User: The target is an HIT domain-containing protein from Actinomycetota, possibly one domain of it, and the design is a 94-residue minibinder.

Target sequence: MADGLNRMWAGWRGEYVAGIGEVPTDGCPLCGAVDPSGPQADWIVHRGRNCSVILNAFPYTSGHVLVLVNRHVASLESLTGDEADELWRLVRHSHRAIMAAYSPDGANIGANLGTAAGAGVPDHLHLHVLPRWEADTSFVTSVAGMRVLPEALDETAAKLKAAWPTDRPGTGRREADAS

Starting binder: NAFEEIAKASNALRRFQKTGDYEALLEAVKIFKRIMKEALEEFKETGRLPYYLEGIAIGRKNREEIIEAMERYIEGLEEVEKFAEEKIEELRRQ

Predicted structure:
């Protein structure tokens, strides 16, 4: 068990410069979460060139996603231009997918930068995009006066994947240029 | 680890949704309640949340609002727990 997880997470760490060898990971959960061959791959909603959108694992609200760079980097200043452009684009796509799938009352977009701001993984930059309803502070969400249990994660993944914005045909260069 | 426990609870919730197995619902709710209660204690002591609970802090302006949200979430889990226990007992009496 531990040996398999260590191998799975040992791909990289720290600032990445093209051509520099891999830096061993120390078990970053977000590096693991974006690994398309890892145990969390079913919860990757979208994998782009430089950034990914993954489900937030704890289901206190349906449709909550993390938008993050694939590299293990901590700071906004460490982002390449392509990474920054893709990151914001995926935030916009995430919001669109959430609105289409859930019709929430609103949404939050935010980040906790650094431990003092409450970041749980301060070494791997991630942005939250989450739907909000007027009474969404309970495990059992009230909708139109009815009690609603939260979804299983695989159902949430399916809804967001189905609602994910599609780039127009013939504009793949724009996606590649932005990545 | 926490991912494995959350995945177990999510799979149990899926079983409940597909089959109506209230034992599976109870299994899921107990795991989520333990995770949230432990996180609440840690938050009260340190002000930190595990990454999968950071969303609770987004849009809230202070520590008290975050604690209140976590407590309300626990209350919801306790309501579902009681519901599941009652349904299990009803079925056993039949």
């Amino acid at each position: 068990m531990a040996d398999g997880l260590n191998r799975m997470w040992a791909g990289w760490r720290g600032e990445y410069v093209a051509g520099i060898g891999e830096v061993p990971t120390d078990g970053c959960p977000l590096c693991g979460a974006v690994d398309p061959s890892g145990p969390q791959a079913d919860w990757i909603v979208h994998r782009g060139r430089n950034c990914s959108v993954i489900l937030n694992a704890f289901p206190y609200t349906s449709g909550h996603v993390l938008v993050l760079v694939n590299r293990h980097v901590a700071s906004l200043e460490s982002l390449t231009g392509d990474e920054a452009d893709e990151l914001w684009r995926l935030v916009r796509h995430s919001h669109r997918a959430i609105m289409a799938a859930y019709s929430p009352d609103g949404a939050n977009i935010g980040a906790n930068l650094g431990t003092a701001a409450g970041a749980g993984v301060p070494d791997h930059l991630h942005l939250h995009v989450l739907p909000r309803w007027e009474a969404d502070t309970s495990f059992v969400t009230s909708v139109a006066g009815m009690r609603v249990l939260p979804e299983a994660l695989d159902e949430t993944a399916a809804k967001l994947k189905a609602a994910w914005p599609t780039d127009r045909p013939g504009t793949g260069r724009r996606e590649a240029d932005a990545s | 680890n926490a991912f494995e426990e959350i995945a177990k609870a999510s799979n149990a919730l899926r079983r409940f949704q597909k089959t109506g197995d209230y034992e599976a619902l109870l299994e899921a709710v107990k795991i989520f309640k333990r995770i949230m209660k432990e996180a609440l204690e840690e938050f009260k002591e340190t002000g930190r949340l595990p990454y999968y609970l950071e969303g609770i802090a987004i849009g809230r302006k202070n520590r008290e609002e975050i604690i209140e949200a976590m407590e309300r979430y626990i209350e919801g889990l306790e309501e579902v727990e009681k519901f599941a226990e009652e349904k299990i007992e009803e079925l056993r009496r039949q």

What is the site like?

Model: It combines loops bearing F58, Y60 and F139, a strand surface around H128, and a stretch from L149 to E155. The binder meets it with three helices and a long loop. All structures and outcomes here are predictions and may not reflect real binding.

Numbered residues are the target's unless marked as the binder's, and "position" always refers to the binder. Each trial is compared with the template, the best design so far.

User: Trial 1 swaps Y to V at position 73, in helix 3. The tyrosine touches F58, Y60, S138 and F139 and hydrogen-bonds to the backbones of P59 and T137. What happens?

Model: The design comes out behind in the prediction. Valine keeps no lasting contact, the binder moves, and the salt bridge from position 79 to R147 disappears. Valine is probably too short to reach these aromatic rings.

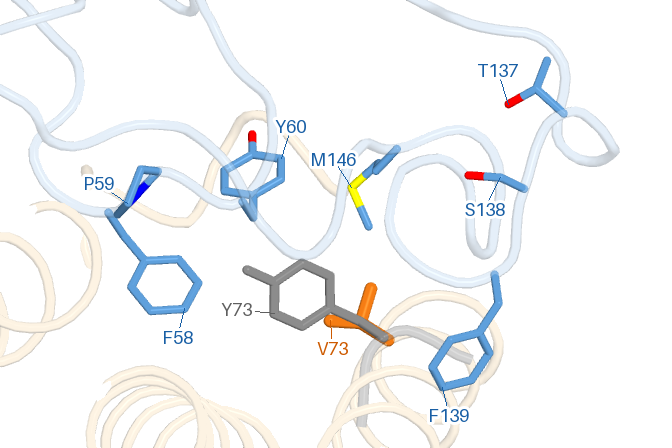
Y to V at position 73 near F58, Y60 and F139, with the old side chain gray, the new one orange and target residues blue. The close-ups each come from a single predicted structure, whose polar contacts are dashed; the text follows the consensus of the predictions, so the two can differ.

User: What about L to A at position 13, in helix 1, where leucine only grazes P150, E151 and A152?

Model: That is predicted to be harmful. Alanine just brushes L149, the binder resettles, and position 10 loses its hold on L153. The leucine's bulk may help seat the helix despite its light contacts.

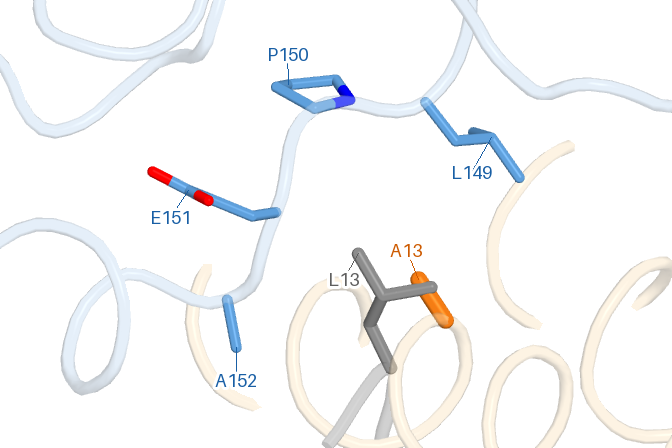
L to A at position 13, with L149, P150, E151 and A152.

User: Trial 3 pairs M to L at position 36 with I to L at position 58. The methionine rests against F58, while the loop isoleucine covers N108, G110, A111, H128 and L130.

Model: The prediction is about level, so the template stays. Position 36 still meets F58, and position 58 keeps only G110 and H128 as the binder shifts. Retaining hydrophobic side chains of similar size may be enough.

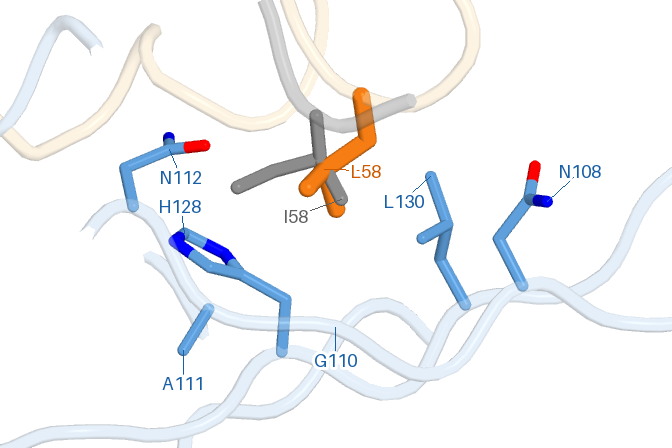
I to L at position 58, with N108, G110, H128 and L130.

User: And I to T at position 35 with G to L at position 76? The isoleucine touches F58, and the glycine skims S138, F139 and V140.

Model: This pair underperforms in silico. Threonine still reaches F58 and leucine meets F139, but position 32 loses F139 and position 72 loses its hydrogen bond to T137. Either added polarity beside F58 or crowding near F139 could be responsible.

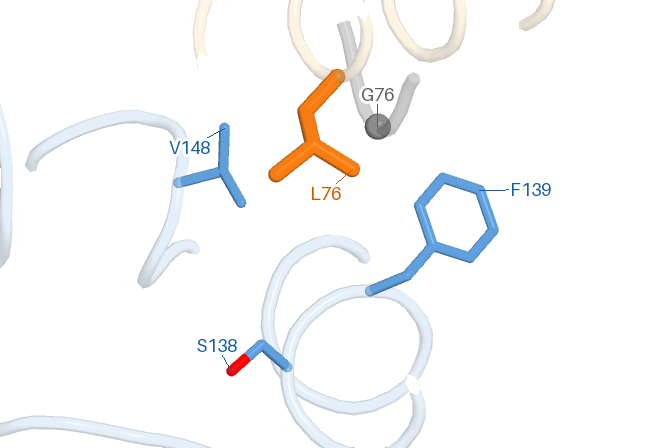
G to L at position 76, with S138, F139 and V148.

User: Trial 5 is R to S at position 14, where arginine lies against D154 and forms a salt bridge with it.

Model: It is a better predicted binder and becomes the template. Serine hydrogen-bonds to D154, perhaps satisfying the carboxylate without immobilizing a long, flexible side chain. A few contacts elsewhere vanish, so the contacts alone don't explain the gain.

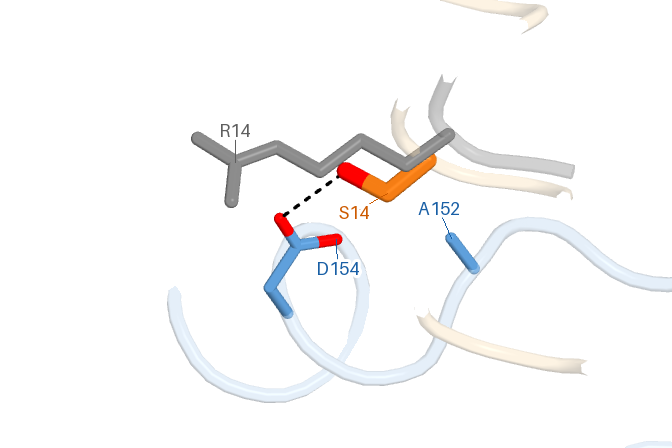
R to S at position 14, with A152 and D154.

User: Trial 6 combines S to D at position 10, F to Y at position 16 and K to R at position 18. The serine touches L153 and hydrogen-bonds to its backbone, the phenylalanine has no stable partner, and the lysine pairs with D154.

Model: The combination is inferior by the score. Aspartate keeps the L153 bond and adds A152, but puts negative charge near D154. Neither tyrosine nor arginine holds the target. Repulsion and the lost salt bridge are both plausible causes.

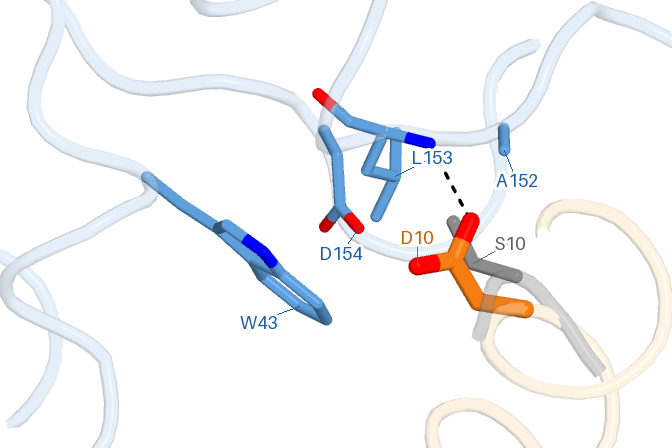
S to D at position 10, with W43, A152, L153 and D154.

User: What of F to I at position 3, I to L at position 58 and Y to I at position 73? In the template, these touch Q40 and W43, the strand surface, and F58 and Y60, respectively.

Model: Together they are predicted to be harmless, with no gain to carry forward. Position 3 keeps Q40, position 58 keeps H128, and position 73 now meets S138 and F139. A new hydrogen bond from position 51 to Q40 may offset the losses. Evidently tyrosine at position 73 is replaceable in this combination.

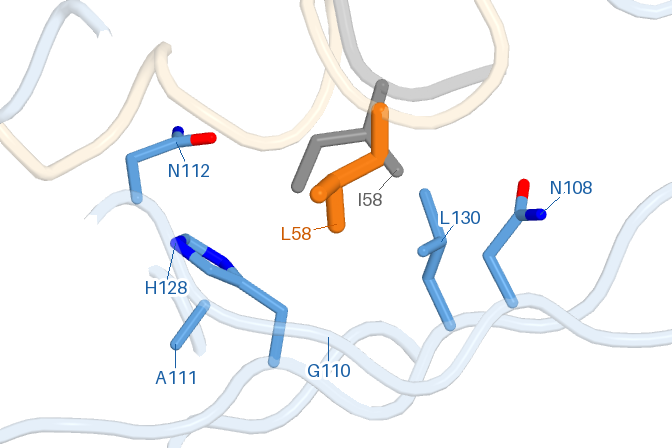
I to L at position 58, with N108, G110, H128 and L130.

User: Trial 8 makes S to N at position 10, Q to K at position 17 and V to L at position 80. Serine and glutamine hydrogen-bond to the backbones of L153 and A152, respectively, and valine touches L149.

Model: This one comes out ahead in the prediction, and all three swaps are kept. Asparagine bonds to the A57 backbone while touching P59 and L153, lysine bonds to the P150 backbone, and leucine rests on P150. Asparagine may help by spanning two target segments without adding charge, though no swap is isolated.

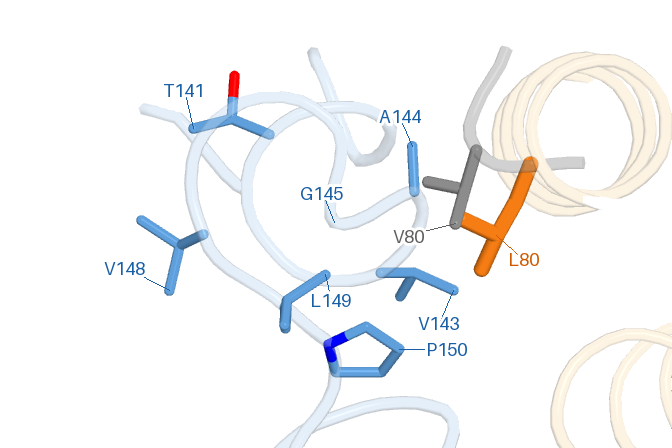
V to L at position 80, with V148, L149 and P150.

User: How about A to I at position 7 and L to Y at position 77? Neither old residue has a consistent contact in this template.

Model: The pair outperforms in silico and gives the new template. Isoleucine reaches W43, tyrosine reaches F58, and the lysine at position 17 now meets E155. The larger side chains probably cover more aromatic surface, but their shares can't be separated.

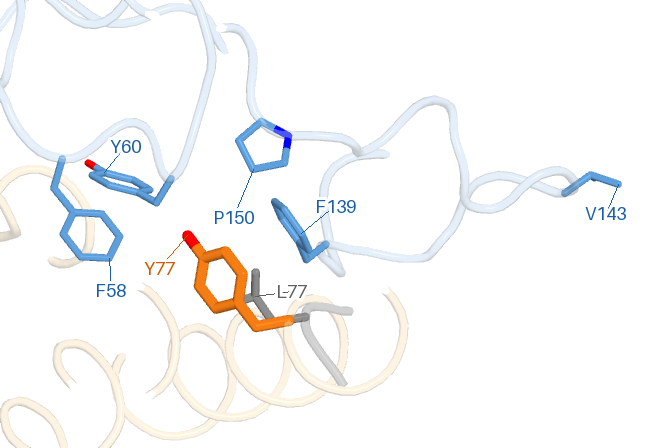
L to Y at position 77, with F58, Y60 and F139.

User: Trial 10 is G to N at position 55, a loop glycine lightly touching Y60, H64, H128 and L130.

Model: It is a far poorer predicted binder. Asparagine hydrogen-bonds to Y60 and presses against Y60, H64 and L130, yet position 80 loses P150. The spot may be too tight for a side chain, or the loop may need a backbone shape that favors glycine.

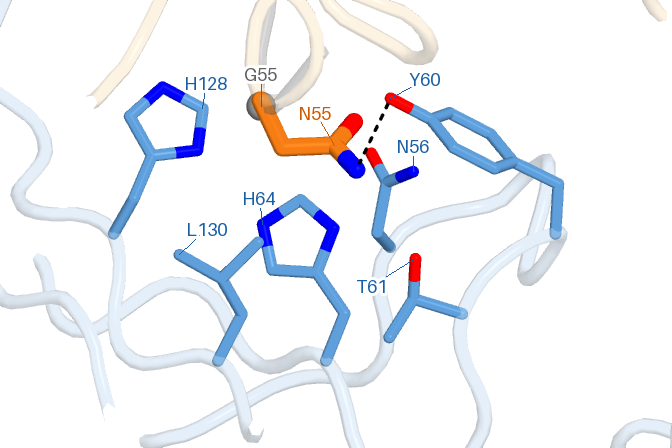
G to N at position 55, with Y60, H64, H128 and L130.

User: And R to K at position 72? The arginine touches T137 and hydrogen-bonds to its backbone.

Model: The prediction is essentially unchanged, and the template stands. Lysine touches T137 without the hydrogen bond, which suggests that bond contributes little.

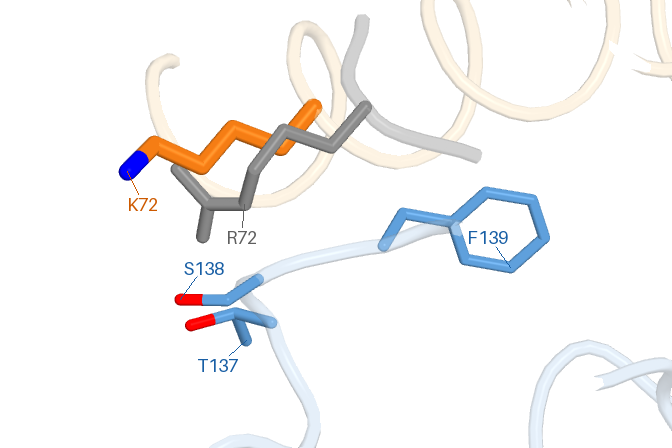
R to K at position 72, with T137, S138 and F139.

User: Trial 12 joins N to R at position 11 with I to M at position 58. The asparagine has no regular partner, and the isoleucine touches N108, G110, H128 and L130.

Model: The design falls behind in the prediction. Arginine hydrogen-bonds to the P39 backbone, while methionine touches N108 and H128 and bonds through its own backbone to R132. The binder shifts, separating position 6 from F58 and position 17 from E155. Those losses may outweigh the new bonds.

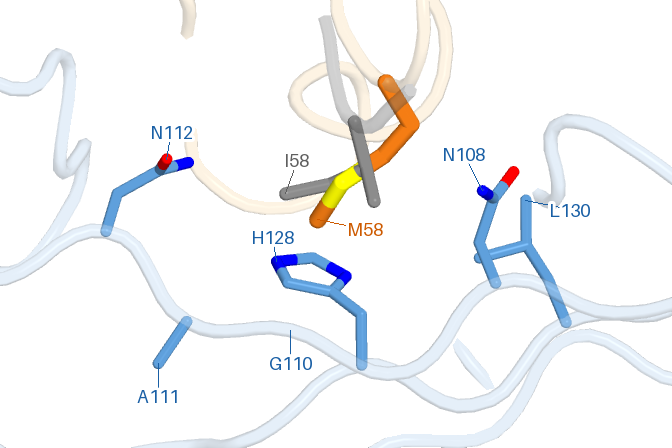
I to M at position 58, with N108, G110, H128 and L130.

User: What about G to L at position 55 with F to P at position 83? The glycine skirts Y60, H64, H128 and L130, and the phenylalanine doesn't reliably touch the target.

Model: These are predicted to be harmful together. Leucine contacts the glycine's neighbors, but the binder is displaced and position 10 loses its A57 bond. That fits a need for glycine, although proline, also without target contacts, could disrupt helix 3.

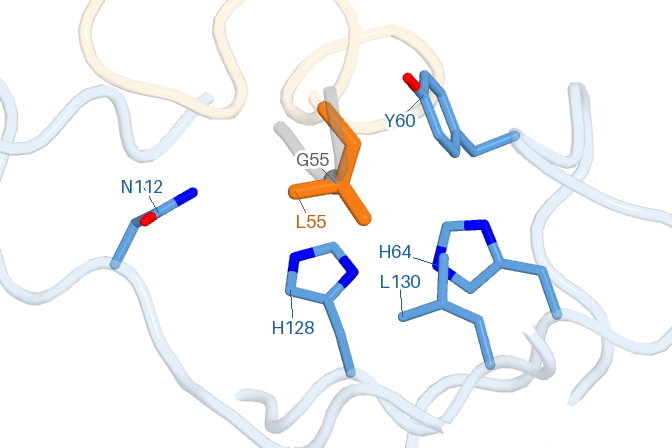
G to L at position 55, with Y60, H64, H128 and L130.

User: Trial 14 has E to A at position 54, L to Y at position 80 and F to L at position 83. The glutamate touches A119 and hydrogen-bonds to H126, H128 and the G120 backbone. The leucine touches F139, L149 and P150, and the phenylalanine has no firm contact.

Model: It underperforms in silico by a wide margin. Alanine only grazes N112, G118 and H128. Tyrosine hydrogen-bonds to the backbones of R147 and L149, and position 83 stays unengaged. Losing the glutamate's network is the likeliest cause, though the other swaps may contribute.

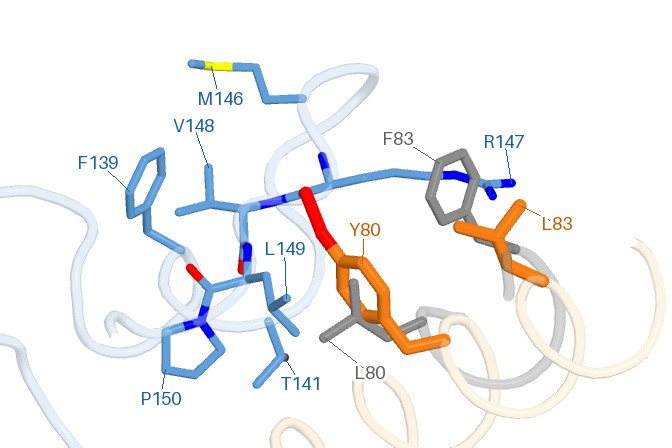
L to Y at position 80 and F to L at position 83, with F139, R147, L149 and P150.

User: Trial 15 pairs F to M at position 3 with I to M at position 58. The phenylalanine touches Q40 and A57, and the isoleucine N108, G110, H128 and L130.

Model: The result is superior by the score, and both swaps are kept. Position 3 retains A57, and position 7 gains P39. Position 58 touches G110 and H128, with a backbone hydrogen bond to R132. Flexible methionines may fit more easily, but the same swap at position 58 features in trial 12, so its partner swap seems to matter.

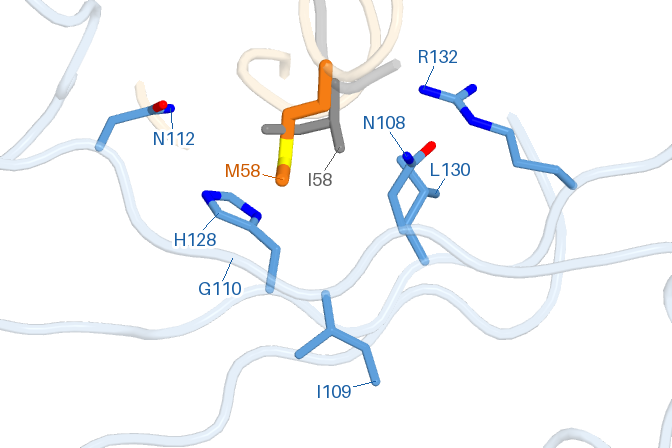
I to M at position 58, with G110, H128 and R132.

User: Which design is best overall?

Model: The one from trial 15, which also carries the swaps from trials 5, 8 and 9. It is a far better predicted binder than the start, with a confidently modelled interface.

Final sequence: NAMEEIIKANNALSRFKKTGDYEALLEAVKIFKRIMKEALEEFKETGRLPYYLEGIAMGRKNREEIIEAMERYIEGYEELEKFAEEKIEELRRQ

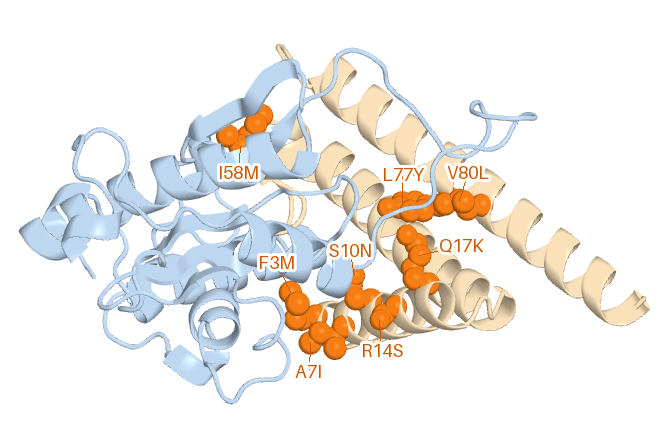
The whole final complex, with the target pale blue, the binder pale orange and side chains that differ from the start as orange spheres.

User: So what does this target want from a binder?

Model: The predictions favor hydrophobic cover for its aromatic residues: isoleucine at position 7 against W43, tyrosine at position 73 against Y60, and positions 6, 32, 35, 36 and 77 around F58. Leucines at positions 13 and 80 suit P150, and methionine fits position 3.

In the binder's loop, they favor glutamate at position 54 for H126 and H128, glycine at position 55 and a medium hydrophobic residue at position 58. The tyrosine at position 51, never swapped, covers P29, L30 and V121. Along helix 1, they favor asparagine at position 10, serine at position 14, and lysines at positions 17 and 18 for E155 and D154. Many of these preferences rest on grouped swaps.

They argue against a side chain at position 55, alanine at position 13 and valine at position 73. Less certainly, they disfavor removing the glutamate at position 54, negative charge near D154 and proline in helix 3.